User: What is the target, and where does the binder sit on it?

Model: It is a BolA-like protein from Cafeteria roenbergensis, possibly a single domain of it. The site spans a helical face and the neighbouring strands and loops. All structures and outcomes here are computed predictions that no experiment has tested.

User: The binder is a nanobody, numbered sequentially along its chain, as is the target.

Target: MAAAGEEAYTEASIRAALKAKLSPSRLAVVDNSGGCGLSFVMLIVSDGFSGELPLKRQRKVHEALGEEAMAAIHAVEIQALTEAQFQKRHGEGKFPPALIAALQPPLA

Starting nanobody: QVQLVESGGGLVRTGGSLRLSCAASGSDLSKSNFKWYRQAPGLQREWIATIFSNGFVYYASSVEGRFTGSRENEETVYLYLNNLEPEDTAVYYCEVFLEETKQIYWGQGTQVTVSS

Predicted complex (target, then binder):
Amino acid sequence: MAAAGEEAYTEASIRAALKAKLSPSRLAVVDNSGGCGLSFVMLIVSDGFSGELPLKRQRKVHEALGEEAMAAIHAVEIQALTEAQFQKRHGEGKFPPALIAALQPPLA
Amino acid sequence: QVQLVESGGGLVRTGGSLRLSCAASGSDLSKSNFKWYRQAPGLQREWIATIFSNGFVYYASSVEGRFTGSRENEETVYLYLNNLEPEDTAVYYCEVFLEETKQIYWGQGTQVTVSS
């Protein structure tokens, strides 16, 4: 359905897909292609990732996005973390401010 | 000015196998993903697979299990075509997305013809 001038993918549509399939506790999606929908950076926090290696987490995120989205998007950077991992990296200042600003729900 | 060259196409019988190659040059592609597409006569281009910079491959459902993508290095990717059928006859293209400029480049394509 990506023909004929319809916006293929946006931060909002990707966020909706990830919420539906992964039920994350925290989620940030940033289009880093100037709003063109070609390249995205994502932070997905879920304890559903507990015990899983990074490659398996990446696969889960790709499957949650789905074939149509993966066909349309040219680059994705994924950080798929448990809550404990998120808190540790956040406390260490390891996230770009733009990614933190995009988190839903917002940090208190 | 990225240049991509596909190769490895040819004539093969039903049930046969081919390995397609895509060689890219002209820029740093260490963070770039490659995609494979195909286009049969009279049809729109069909996405086949995305080969990520970290070596992961995500496949279209139409080819999963029969085709295998791989990445040899930052500039070279392969597509292994197994158990070929006449419906796989098409020109196969590779595409790369250049991260630094956000531009998309395509190769010239390589013809795969599967006969009965």

What does Lys35→Arg in the nanobody's CDR1 do?

Model: It is predicted to be helpful, and this mutant becomes the incumbent. The starting design has no reliable placement on the target. Arg35 hydrogen-bonds to the backbone of the target's Met70, Ala71 and Ile73, where a helix runs into a loop, and rests against His74. Both side chains are positive, so the likely advantage is arginine's broad guanidinium group, which can reach several carbonyl oxygens at once.

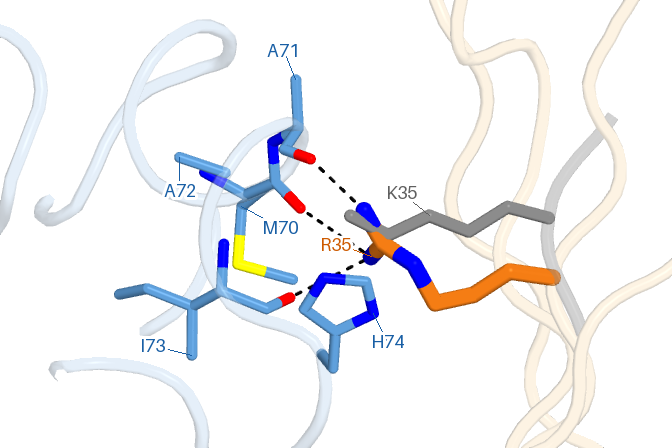
Lys35→Arg beside target Met70 to His74, with the old side chain gray, the new one orange and target residues blue. Dashes in these pictures mark polar contacts in a single prediction; only those that persist from model to model count as bonds in the text.

User: And Arg35→Leu?

Model: Computed binding goes down, so Arg35 stays. Leucine still touches the target's His74 but cannot make the backbone hydrogen bonds. Elsewhere, the binder's Asn33 gains a bond to the His74 backbone, while its Lys102 loses one to target Asn32. Nonpolar contact seems a poor substitute for arginine's donors.

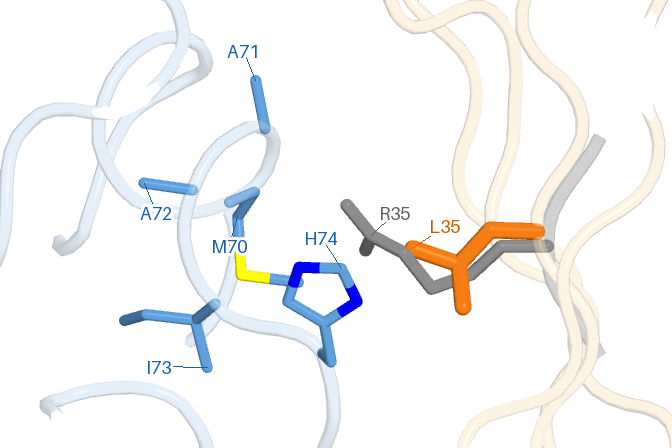
Arg35→Leu with target Met70, Ala71, Ile73 and His74.

User: What about Lys102→Gly in CDR3?

Model: This mutant scores far below the incumbent. Lys102 lies against the target's Asn32 and hydrogen-bonds to its backbone, whereas with glycine the complex has no dependable arrangement. Removing the side chain may cost that contact and also make CDR3 floppier.

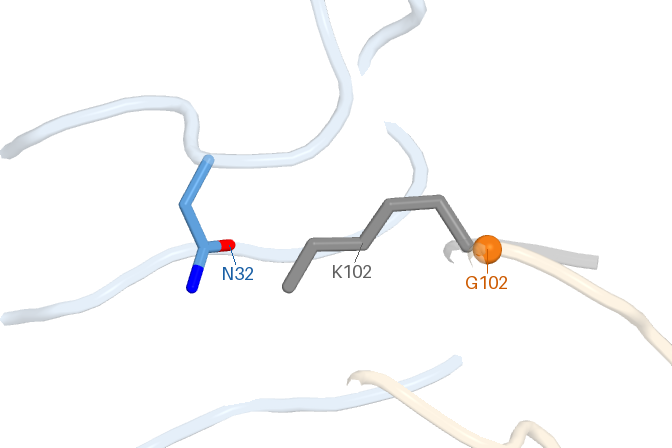
Lys102→Gly near target Asn32.

User: How does Ile104→Tyr, also in CDR3, fare?

Model: It is predicted to be strongly deleterious. Ile104 nestles against the target's Leu38 and His74, and the tyrosine mutant cannot be placed with confidence. A long aromatic side chain may not fit where a compact, branched one does.

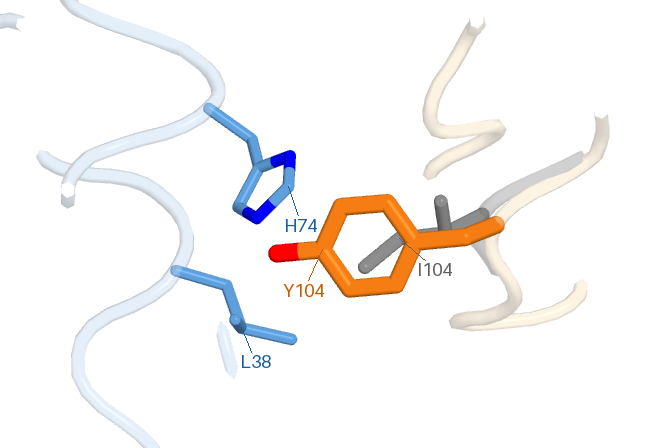
Ile104→Tyr superposed on the incumbent's complex, with target Leu38 and His74.

User: What happens with Phe52→Leu in CDR2?

Model: Predicted binding is much weaker. Phe52 bridges the target's helical His62 and Met70 and the strand residue Val76. With leucine, no clear binding mode emerges. As both residues are hydrophobic, the ring's size and flat face are probably what suit this patch.

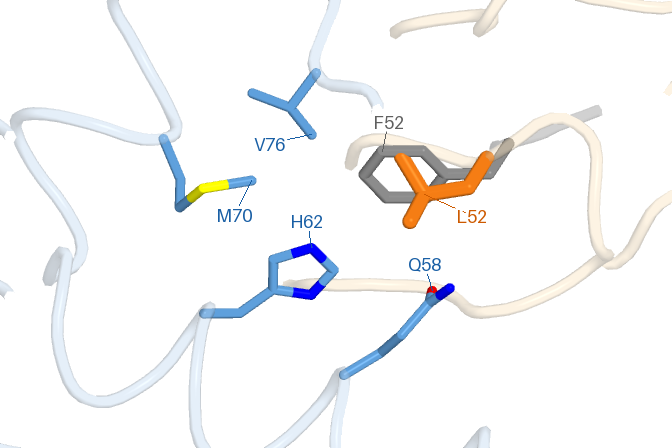
Phe52→Leu among target Gln58, His62, Met70 and Val76.

User: What does Arg35→Phe do?

Model: It is predicted to be harmful. Arginine's bonds to the target's Met70, Ala71 and Ile73 are impossible for phenylalanine, and the docking becomes uncertain. A ring could in principle stack on His74, but nothing suggests that this compensates.

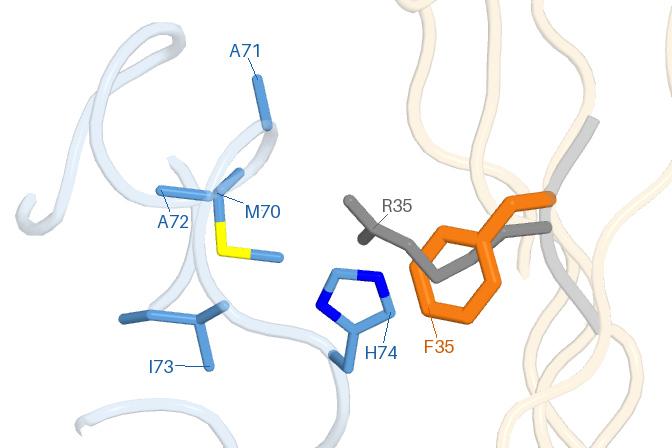
Arg35→Phe with target Met70 to His74.

User: And Lys102→His?

Model: It is predicted to be neutral, and the incumbent keeps its lysine. Histidine retains the hydrogen bond to the target's Asn32 backbone and leans on Ser33 instead of Asn32. Taken with the glycine mutant, this suggests that a side chain able to engage this loop matters more than a full positive charge.

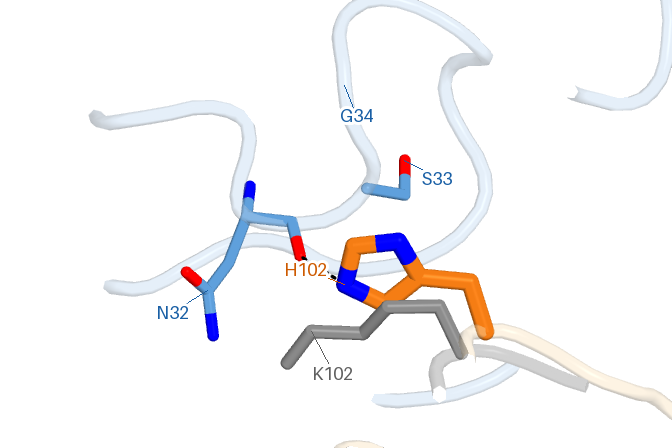
Lys102→His beside target Asn32, Ser33 and Gly34.

User: How about Arg35→His?

Model: Computed binding drops sharply. The mutant has no trustworthy pose to replace the one in which Arg35 grips the target backbone at Met70, Ala71 and Ile73. Histidine can donate hydrogen bonds, but it is shorter and mostly uncharged. Together with lysine, leucine and phenylalanine, it points to a need for both reach and several donors.

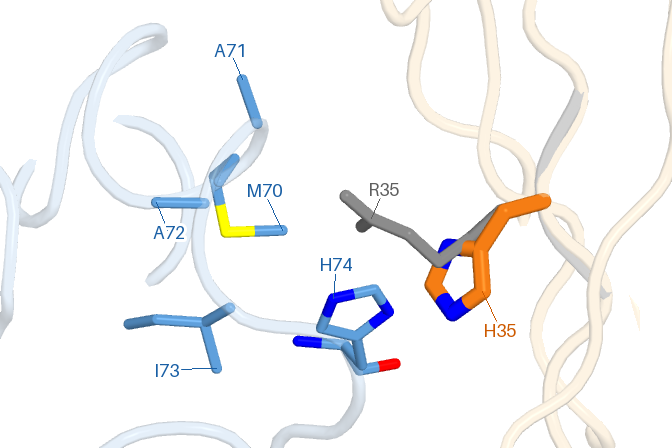
Arg35→His superposed on the incumbent's complex, with target Met70 to His74.

User: What is the outcome of Ile104→Gln?

Model: The mutant scores well below the incumbent, by a large margin. Isoleucine's contact with the target's Leu38 and His74 gives way to an unresolved interface. Glutamine is slimmer than tyrosine, so bulk alone is unlikely to explain both results. Its polar amide probably makes a poor partner for Leu38.

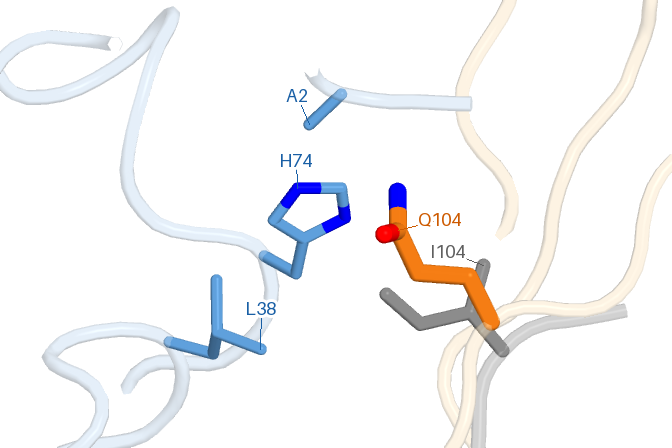
Ile104→Gln with target Leu38 and His74.

User: What about Phe97→Tyr in CDR3?

Model: Predicted binding is stronger, and Tyr97 joins Arg35 in the new incumbent. Phe97 contacts the target's Leu38, Ser39, His74 and Ala75, and tyrosine keeps all but Ala75. The binder's Phe56 also stops touching target Leu55, and its Lys102 no longer packs against target Asn32. These contacts do not explain the gain. The hydroxyl may suit the polar surroundings, but no new hydrogen bond appears.

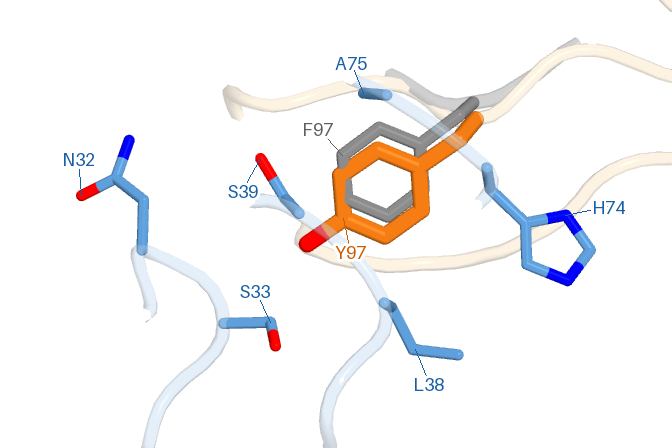
Phe97→Tyr near target Leu38, Ser39, His74 and Ala75.

User: And Asn33→Gln in CDR1?

Model: It is predicted to be very harmful. The binder's Asn33 only grazes the target's His74, Ala75 and Val76, yet lengthening it by one methylene leaves the complex without a convincing orientation. Such light contact hardly accounts for the loss. Space may be tight, or asparagine may help shape CDR1.

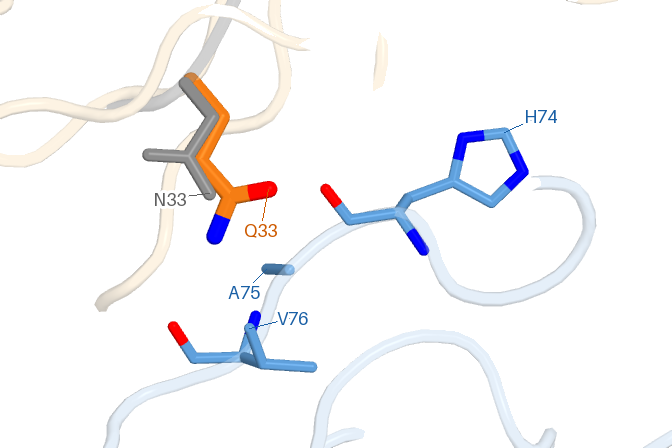
Asn33→Gln superposed on the incumbent's complex, with target His74, Ala75 and Val76.

User: What does Tyr58→Phe in CDR2 do?

Model: Computed binding goes down. The binder's Tyr58 lies on the target's His62, Glu67 and Met70. The mutant docks differently, with Phe58 meeting target Val41, Gln79, Phe95, Pro96 and Leu99. Only a hydroxyl is removed, so that group may help favor the helical face over a more hydrophobic surface.

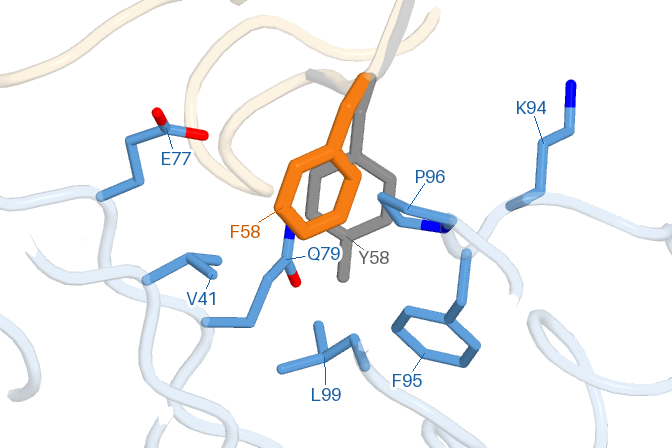
Tyr58→Phe in superposed models, with target Val41, Gln79, Phe95, Pro96 and Leu99.

User: How does Ile104→Phe turn out?

Model: It scores far below the incumbent. Isoleucine's fit against the target's Leu38 and His74 is again replaced by an uncertain placement. Phenylalanine is fully nonpolar, so hydrophobicity appears insufficient. Alongside tyrosine and glutamine, it suggests that the position needs a side chain both compact and aliphatic.

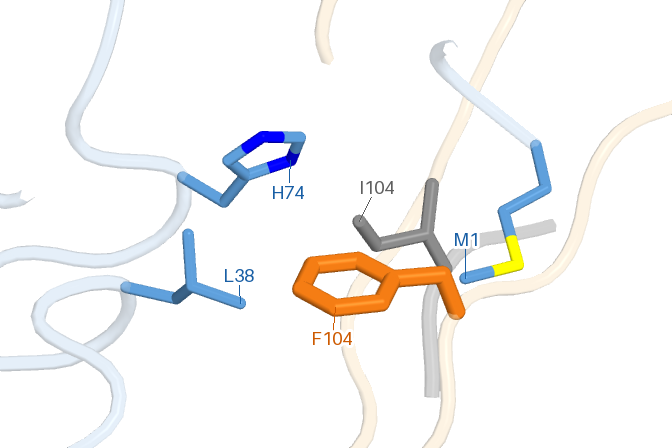
Ile104→Phe with target Leu38 and His74.

User: What about Phe56→Leu in CDR2?

Model: It is predicted to be beneficial, so Leu56 is carried forward with Arg35 and Tyr97. Leucine covers the same target helix residues as phenylalanine: Gln58, Arg59 and His62. The visible difference is nearby, where the binder's Tyr58 gains a hydrogen bond to the backbone of target Glu67. The smaller side chain may let CDR2 settle more snugly.

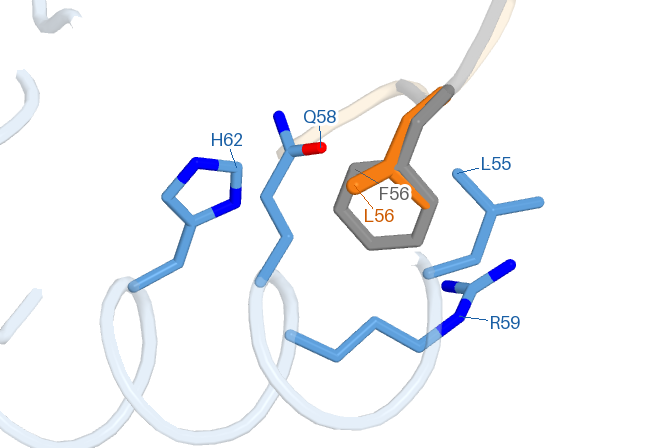
Phe56→Leu beside target Leu55, Gln58, Arg59 and His62.

User: What does Asn33→Gln do in this incumbent?

Model: Predicted binding is again much weaker. Asparagine's light touch on the target's His74, Ala75 and Val76 disappears, and glutamine finds no consistent partner. The nanobody shifts, separating its Trp47 from target Glu67 and its Leu56 from target His62, and breaking its Tyr58 bond to the Glu67 backbone. A similar loss in both backgrounds suggests that the shorter side chain helps seat the whole interface.

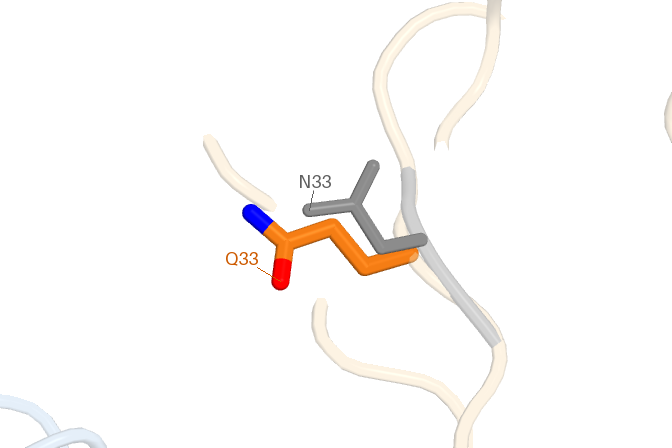
Asn33→Gln in superposed models, with no target residue near enough to draw.

User: And Asn54→Glu in CDR2?

Model: The mutation is predicted to be deleterious, and Asn54 stays. Asparagine hydrogen-bonds to the target's Gln58, whereas glutamate loses that bond and rests against Leu55. The longer, charged side chain probably trades a well-matched amide pairing for an awkward hydrophobic neighbour.

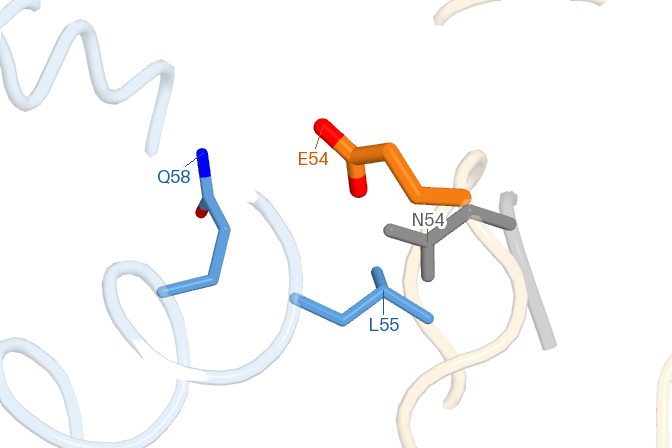
Asn54→Glu near target Leu55 and Gln58.

User: Which design is best overall?

Model: The one combining Lys35→Arg, Phe97→Tyr and Phe56→Leu. Its predicted binding is far stronger than the starting design's, and its interface is modelled with confidence.

Final nanobody: QVQLVESGGGLVRTGGSLRLSCAASGSDLSKSNFRWYRQAPGLQREWIATIFSNGLVYYASSVEGRFTGSRENEETVYLYLNNLEPEDTAVYYCEVYLEETKQIYWGQGTQVTVSS

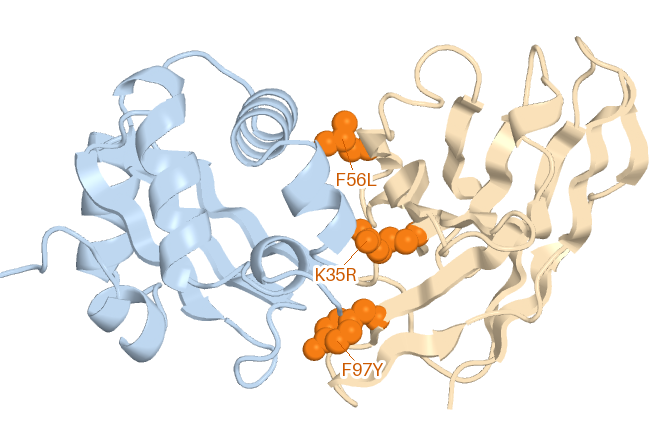
The final complex, with the target pale blue, the binder pale orange and side chains that differ from the start as orange spheres.

User: What does this target want from a binder?

Model: The predictions favor arginine at binder position 35, bonding to the target backbone at Met70, Ala71 and Ile73. On the helical face, they favor an aromatic ring at binder position 52, a short amide at 54, leucine over phenylalanine at 56, and tyrosine with its hydroxyl at 58. Around the target's Leu38 and His74, they favor tyrosine at binder position 97 and a compact aliphatic side chain at 104. Lysine or histidine at 102 serves the target's Asn32 loop.

Other modelled contacts are not tested by mutation. The framework's Trp47 packs against target Glu67 and Ala71, and its Ser61 hydrogen-bonds to Glu67. In CDR3, Glu95 bonds to target His74, and Glu99 to target Asn32 and Ser39.

The predictions argue against giving up the binder's guanidinium at 35, ring at 52 or hydroxyl at 58. They also disfavor glutamine at 33, glutamate at 54, glycine at 102, and aromatic or polar replacements at 104.